User: The target is UPF0201 protein AMQ74_00782, from Euryarchaeota.

Target sequence: MRESKILEVISMRLLKNMSFKIKVSAEVKNTEDPMKVKKSILNIFPEIIIEEKEDEIIGYSEEDGVLSRFIELTYSEAIRDSVNMVLKEGARGDKISFSINKQAAYAGRLNLSKESPLGPIRVKIYIKDPCEFIDKIIPKTI

Starting minibinder: MRRRRRRATDREVREAVREVRSWGLYDGLGEGFPEGFFNEKAMSRRQRAALREARREARARRRR

Predicted structure:
């Protein structure tokens, strides 16, 4: 069985017992193509529900499988420890806040850069016990 | 989706140029800044040239 299929099954089983909500947003600058910004989001969260506004693309979901591609990318890009740390740095109360580089996402790559002149994809995950959740979906490799 | 985008100002293009110039700092962007990401139809010839120059500079730095 391929590693990616094993990770997908494990991820879905872990998320089954943890209720969460996810909201993403990305600005669409005048120098950017709205369809390309939308694709950037969908490359990371293919099942997220998109709402297109004048200068912004928003995504929302409460479905368990919405994080599956994001989790897969942390394994295939070999960045789990870095992503675990960034998410924990953004965890406050019952919310995890972090940013994804829009241009890397358009290329199908996951990069949690904090600085981007054109602005990032902003991600908010609403979940009880954020650090426990993070460790379950993106465990450290040590 | 909006029907059409306004023309980009020079300030907005400088913002995009800064993004391209920072490109060599992104882990995992193997080939460099993604082609076709910008809405060049909203830009003047001079503004598009500035983006092309930034791309050339970024590629040159990565090859070193």

Reply: Every structure and effect on binding here is a prediction, presumably a reasonable guess, and none is measured.

User: What do the binder replacements E12H and R18Q, both in helix 1, do in the first round?

Reply: The variant is predicted to bind far worse, so the starting design remains the parent. There, E12 hydrogen-bonds to target N30 and R18 rests against target P117. The variant cannot be placed reliably, leaving each replacement's part unclear.

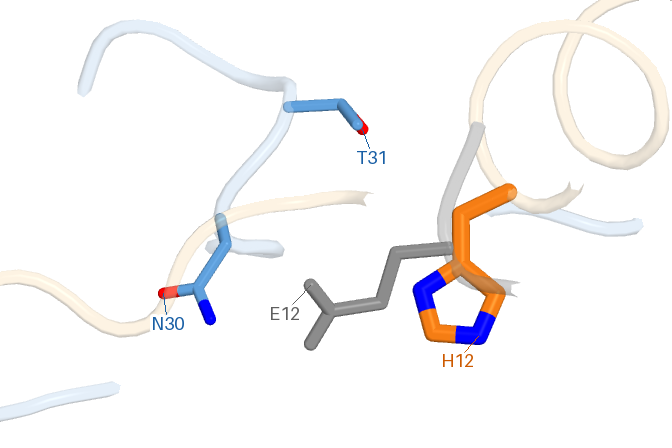
E12H overlaid on the parent's pose, with the old side chain gray, the new one orange, and target N30 and T31 blue. Throughout, dashed lines are the polar contacts of just the one model drawn; the text follows the consensus of the predictions, so the two can differ.

User: What about G28Q and N39L, in the binder's loop region?

Reply: Predicted binding is far worse, with no dependable pose. Both original residues hydrogen-bond through their backbones, G28 to target R109 and N39 to target T31. Glycine and asparagine readily adopt unusual backbone angles, so the replacements may disturb the loop's shape.

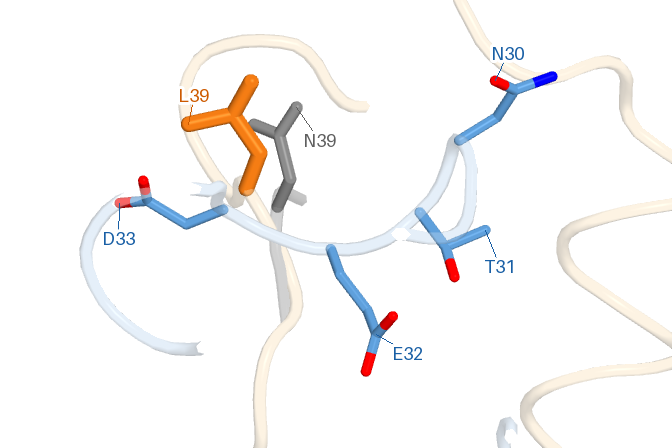
N39L beside target N30, T31, E32 and D33.

User: And E19L with F38Y?

Reply: This pair is also predicted to bind far worse, and its placement is uncertain. Binder E19 hydrogen-bonds to target S116 and the backbone of L118, which leucine's side chain cannot do. Binder F38 lies against target T31 and L118, where tyrosine's added hydroxyl may fit poorly.

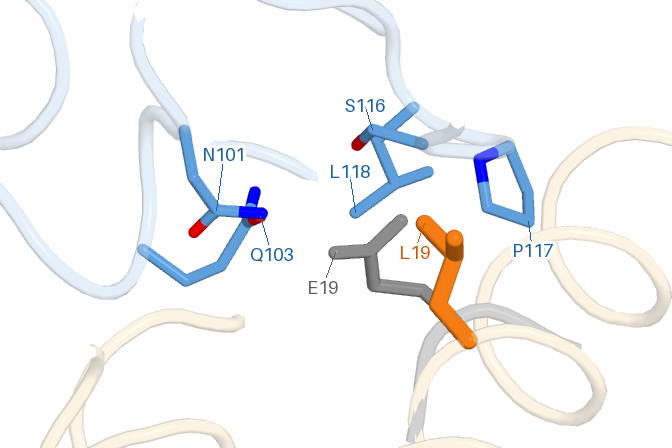
E19L overlaid on the parent's pose, near target Q103, S116, P117 and L118.

User: Suppose F38Y comes with R5H instead?

Reply: The design is predicted to bind worse. Binder R5 forms a salt bridge with target D55 and a hydrogen bond to the backbone of E54. Histidine is shorter and mostly neutral, but without a trustworthy pose its effect cannot be traced.

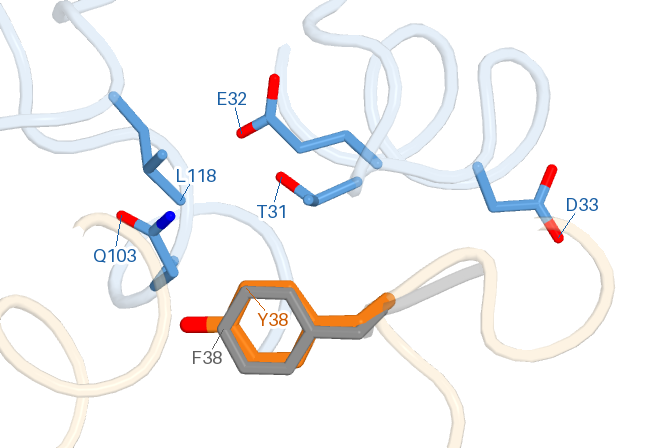
F38Y among target T31, E32, D33, Q103 and L118.

User: How do the loop replacements F33M and A42R fare?

Reply: Predicted binding is about the same, and the parent stays. Binder F33 leans on target Q103 and A42 grazes target N30, while neither new residue holds a lasting contact. A new hydrogen bond from binder Y26 to the backbone of target E115 may compensate.

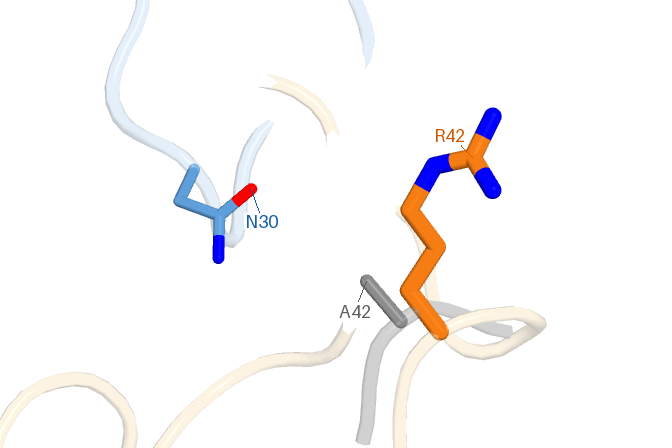
A42R near target N30.

User: What happens with A8T and F38Q?

Reply: The variant is predicted to bind far worse and has no reliable placement. Binder A8 only brushes target T31, so the likelier cause is exchanging the F38 ring for a polar amide beside the target's hydrophobic L118.

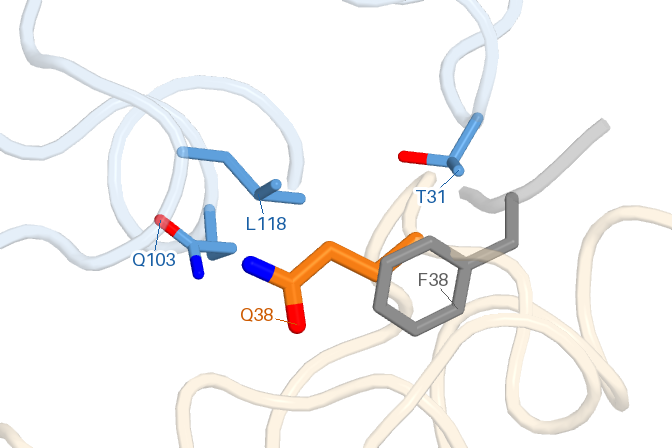
F38Q with target T31, Q103 and L118.

User: What does a round with E12T and E19F give?

Reply: It gives far worse predicted binding and an unresolved pose. Threonine might not reach target N30 as E12 does, and a phenyl ring cannot accept the hydrogen bonds that E19 takes from target S116 and L118.

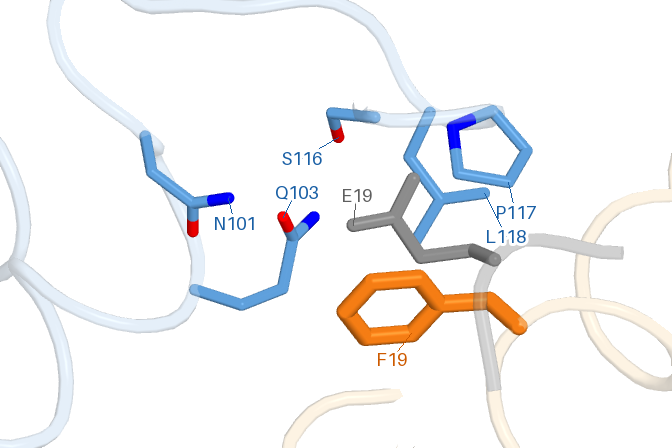
E19F near target N101, Q103, S116, P117 and L118.

User: And E12A with E19Q, at the same positions?

Reply: This version is predicted to bind worse, again without a clear pose. Alanine has no side-chain group to bond with target N30. Glutamine keeps the size of binder E19 and can hydrogen-bond, but lacks its charge, which may matter here.

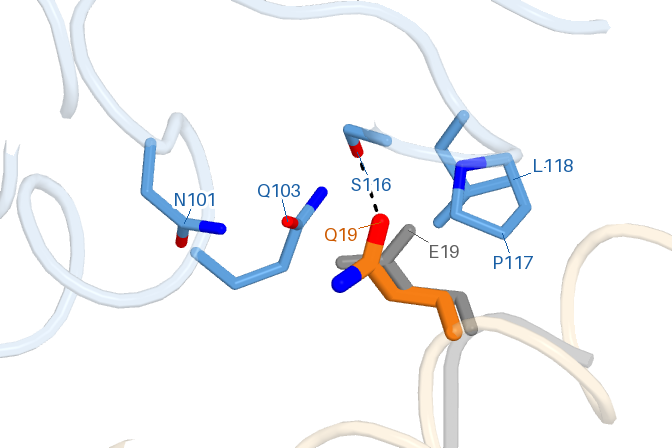
E19Q beside target N101, Q103, S116, P117 and L118.

User: How about G36R and F38V in the loop?

Reply: Binding is predicted to be worse. Binder R36 gains a backbone hydrogen bond to target K36, which glycine only skims, and binder Y26 meets target K114. However, V38 loses target L118 and scarcely reaches T31, suggesting that valine is too short to stand in for the ring.

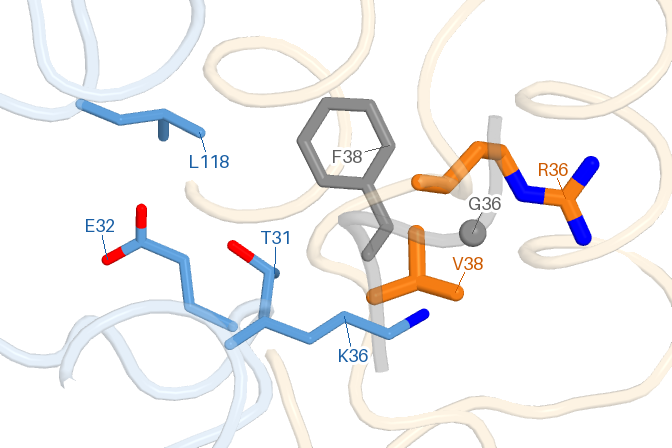
F38V and G36R with target T31, E32, K36 and L118.

User: What comes of F37W and N39D, in the same loop?

Reply: The design is predicted to bind far better and becomes the parent. Binder W37 keeps phenylalanine's contacts with target E32, K36, Q103 and Y106 and extends to V37, S40 and K102. It also hydrogen-bonds to target E32 and, backbone to backbone, to D33. Binder D39 retains the backbone bond to target T31 but leaves E32, while binder R3 gains a salt bridge with target E54. Tryptophan's broader ring and NH donor plausibly explain the gain, though the two replacements are not separated.

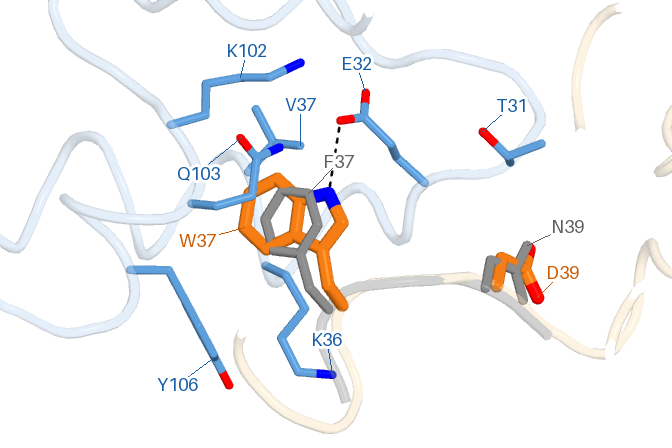
F37W and N39D among target T31, E32, K36, V37, K102, Q103 and Y106.

User: On this parent, what do E19Q and F38Y do?

Reply: They make predicted binding far worse. Binder Q19 hydrogen-bonds to target Q103 and S116 but loses the bond to the L118 backbone. Binder Y38 keeps target L118 and gives up T31, and binder E15 loses target K29, P117 and L118. Even small chemical changes seem to unsettle this patch.

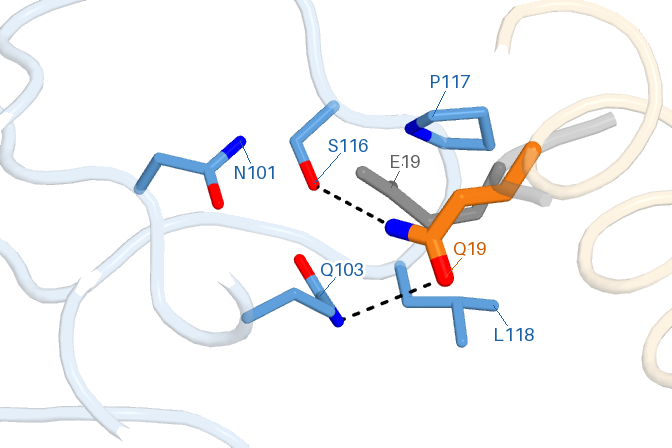
E19Q with target N101, Q103, S116, P117 and L118.

User: What about A16M in helix 1 with L29Y in the loop?

Reply: That variant is predicted to bind far worse. Glancing contacts become firmer, M16 against target T31 and Y29 against target R109. Yet binder G28 loses its hydrogen bond to R109, and binder E15 and R3 lose target P117 and E54, respectively. The added bulk may displace its neighbors.

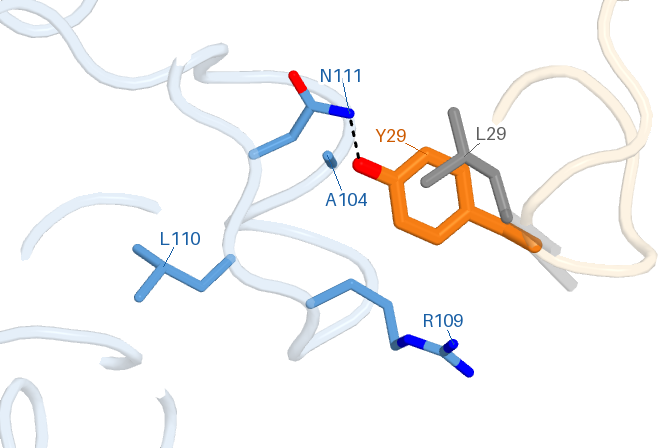
L29Y near target A104, R109, L110 and N111.

User: And R5Q with E12P?

Reply: Far worse binding is predicted, with no credible pose. R5 hardly touches the target in this parent, whereas E12 bonds to target N30. Proline lacks a backbone NH and may distort the binder's first helix.

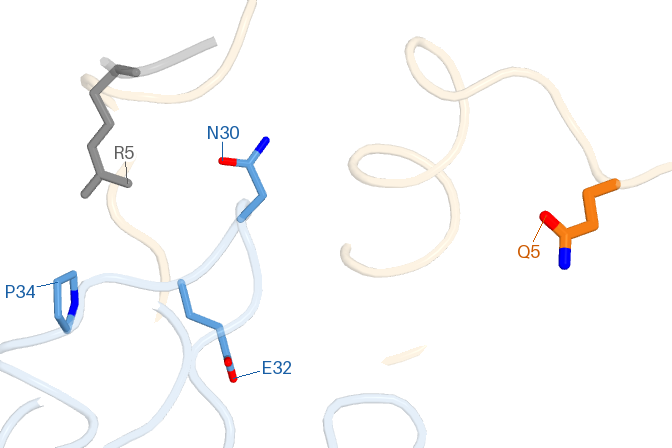
R5Q overlaid on the parent's pose, near target N30, E32 and P34.

User: How does helix 1 respond to E12V and E15L?

Reply: Predicted binding is essentially unchanged, so the parent is kept. The glutamates' hydrogen bond to target N30 and salt bridge with K29 disappear, but V12 sits against target K29, N30 and T31, and L15 against target P117. Binder T9 picks up hydrogen bonds to N30, while W37 loses target D33 and S40. These glutamates appear replaceable when other contacts make up for them.

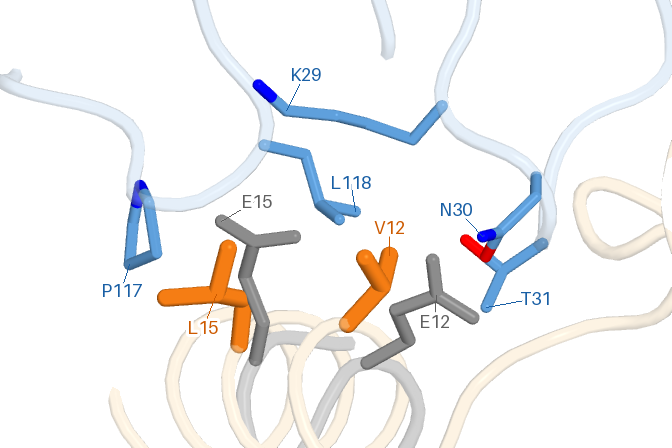
E12V and E15L with target K29, N30, T31, P117 and L118.

User: What follows from E15D and F38N?

Reply: The design is predicted to bind far worse. The shorter D15 loses the salt bridge with target K29 and only skims P117 and L118, while binder N38 hardly reaches target T31 and L118. Binder E19 and W37 also lose bonds to the target's backbone, so shrinking both side chains probably loosens the wider interface.

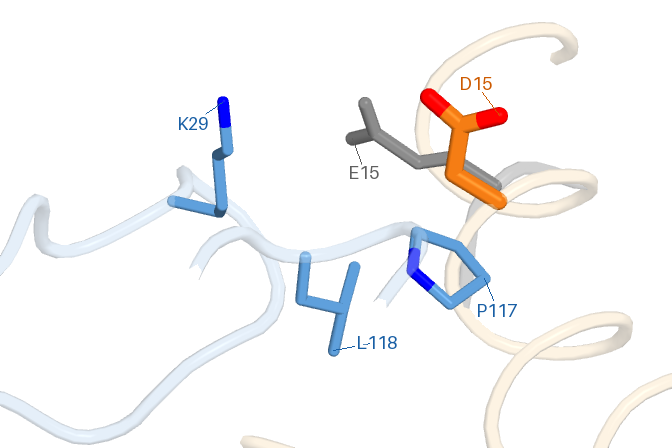
E15D beside target K29, P117 and L118.

User: What if the round introduces R18F and G28F?

Reply: Predicted binding is worse. Binder F18 rests on target P117 as arginine does. In the loop, F28 meets target N111 but gives up glycine's backbone bond to R109. The binder's salt bridges to target K29 and E54 also vanish, and the new packing apparently falls short of replacing these bonds.

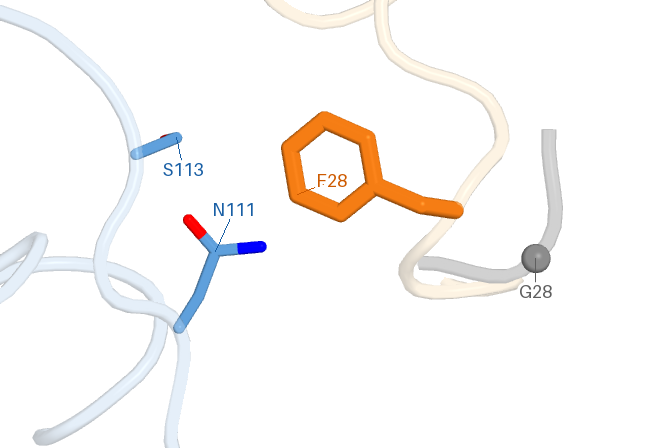
G28F near target N111 and S113, with the parent overlaid on the new pose.

User: And R2A with W37F?

Reply: This variant is predicted to bind far worse. Binder position 2 has no stable contact either way. F37 loses tryptophan's hydrogen bonds to target E32 and D33 and its reach to V37 and S40. Since binder D39 is still present, this points to tryptophan as the source of the earlier gain, though R2A could contribute to the drop.

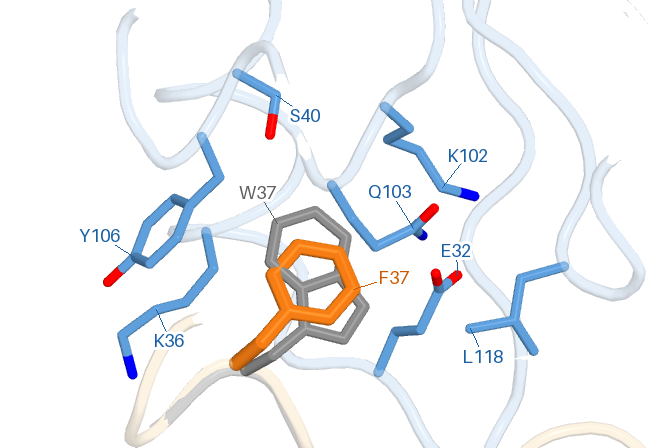
W37F among target E32, K36, S40, K102, Q103 and Y106.

User: What do the loop replacements R7S and M43R bring?

Reply: They bring far worse predicted binding and an uncertain placement. Binder R7 only grazes target N30, while M43 lies against target T31. A charged group may be a poor substitute for methionine in that contact.

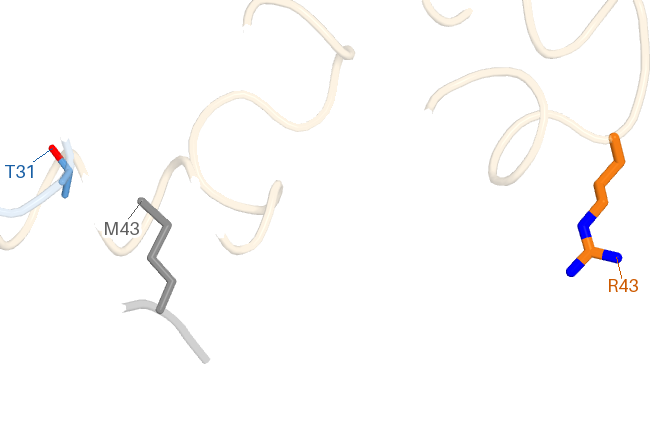
M43R overlaid on the parent's pose, beside target T31.

User: How about A8S in the opening loop and R61L in helix 2?

Reply: The variant is predicted to bind better and becomes the parent. S8, like alanine, just brushes target N30 and T31, and binder position 61 holds no contact before or after, so their own contacts do not explain the gain. Elsewhere, binder R6 settles against target N30, and target K114 gains a salt bridge with binder E19 and a hydrogen bond with binder S22.

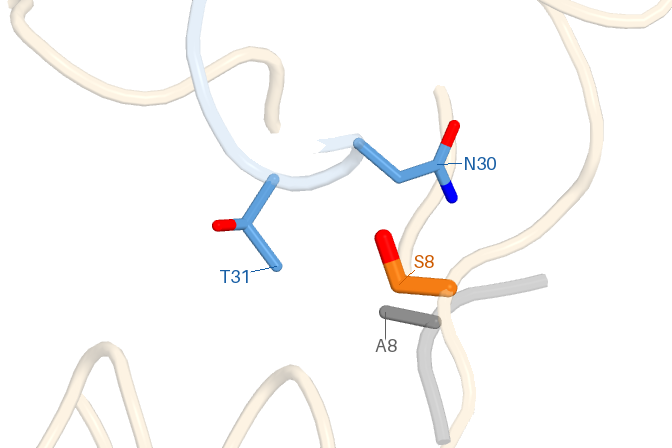
A8S near target N30 and T31.

User: Which design comes out best overall?

Reply: The one carrying A8S, F37W, N39D and R61L, which is predicted to bind far better than the start, with a confidently modelled interface.

Final sequence: MRRRRRRSTDREVREAVREVRSWGLYDGLGEGFPEGWFDEKAMSRRQRAALREARREARALRRR

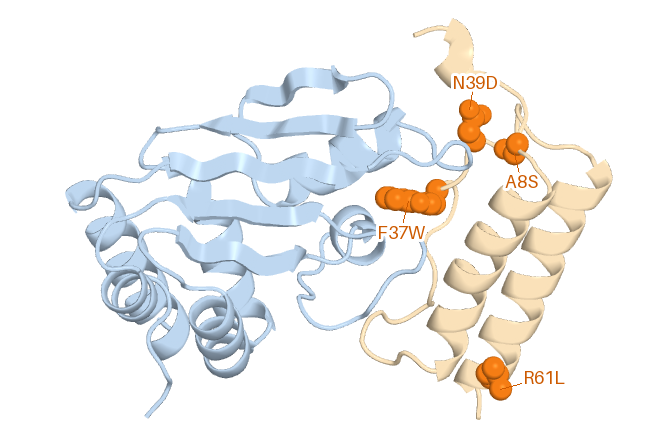
The final complex, with the target pale blue, the binder pale orange and side chains that differ from the start as orange spheres.

User: What does this target want from a binder?

Reply: The predictions favor tryptophan at binder position 37, spanning target K36, V37, K102, Q103 and Y106 while hydrogen-bonding to E32 and D33. Beside it, they favor phenylalanine at 38 against target T31 and L118, with the D39 backbone and M43 also engaging T31. On helix 1, glutamate at 19 suits target K114, S116 and the L118 backbone. Binder positions 12 and 15 are more forgiving, accepting either both glutamates or valine with leucine.

Every variant that changes binder E19 or F38 is predicted to bind worse, even with the similar glutamine or tyrosine, although each carries a second replacement. With the same caution, the predictions argue against proline at 12, a shorter acid at 15, added bulk at 16 and 29, arginine at 43, and replacing the glycine at 28.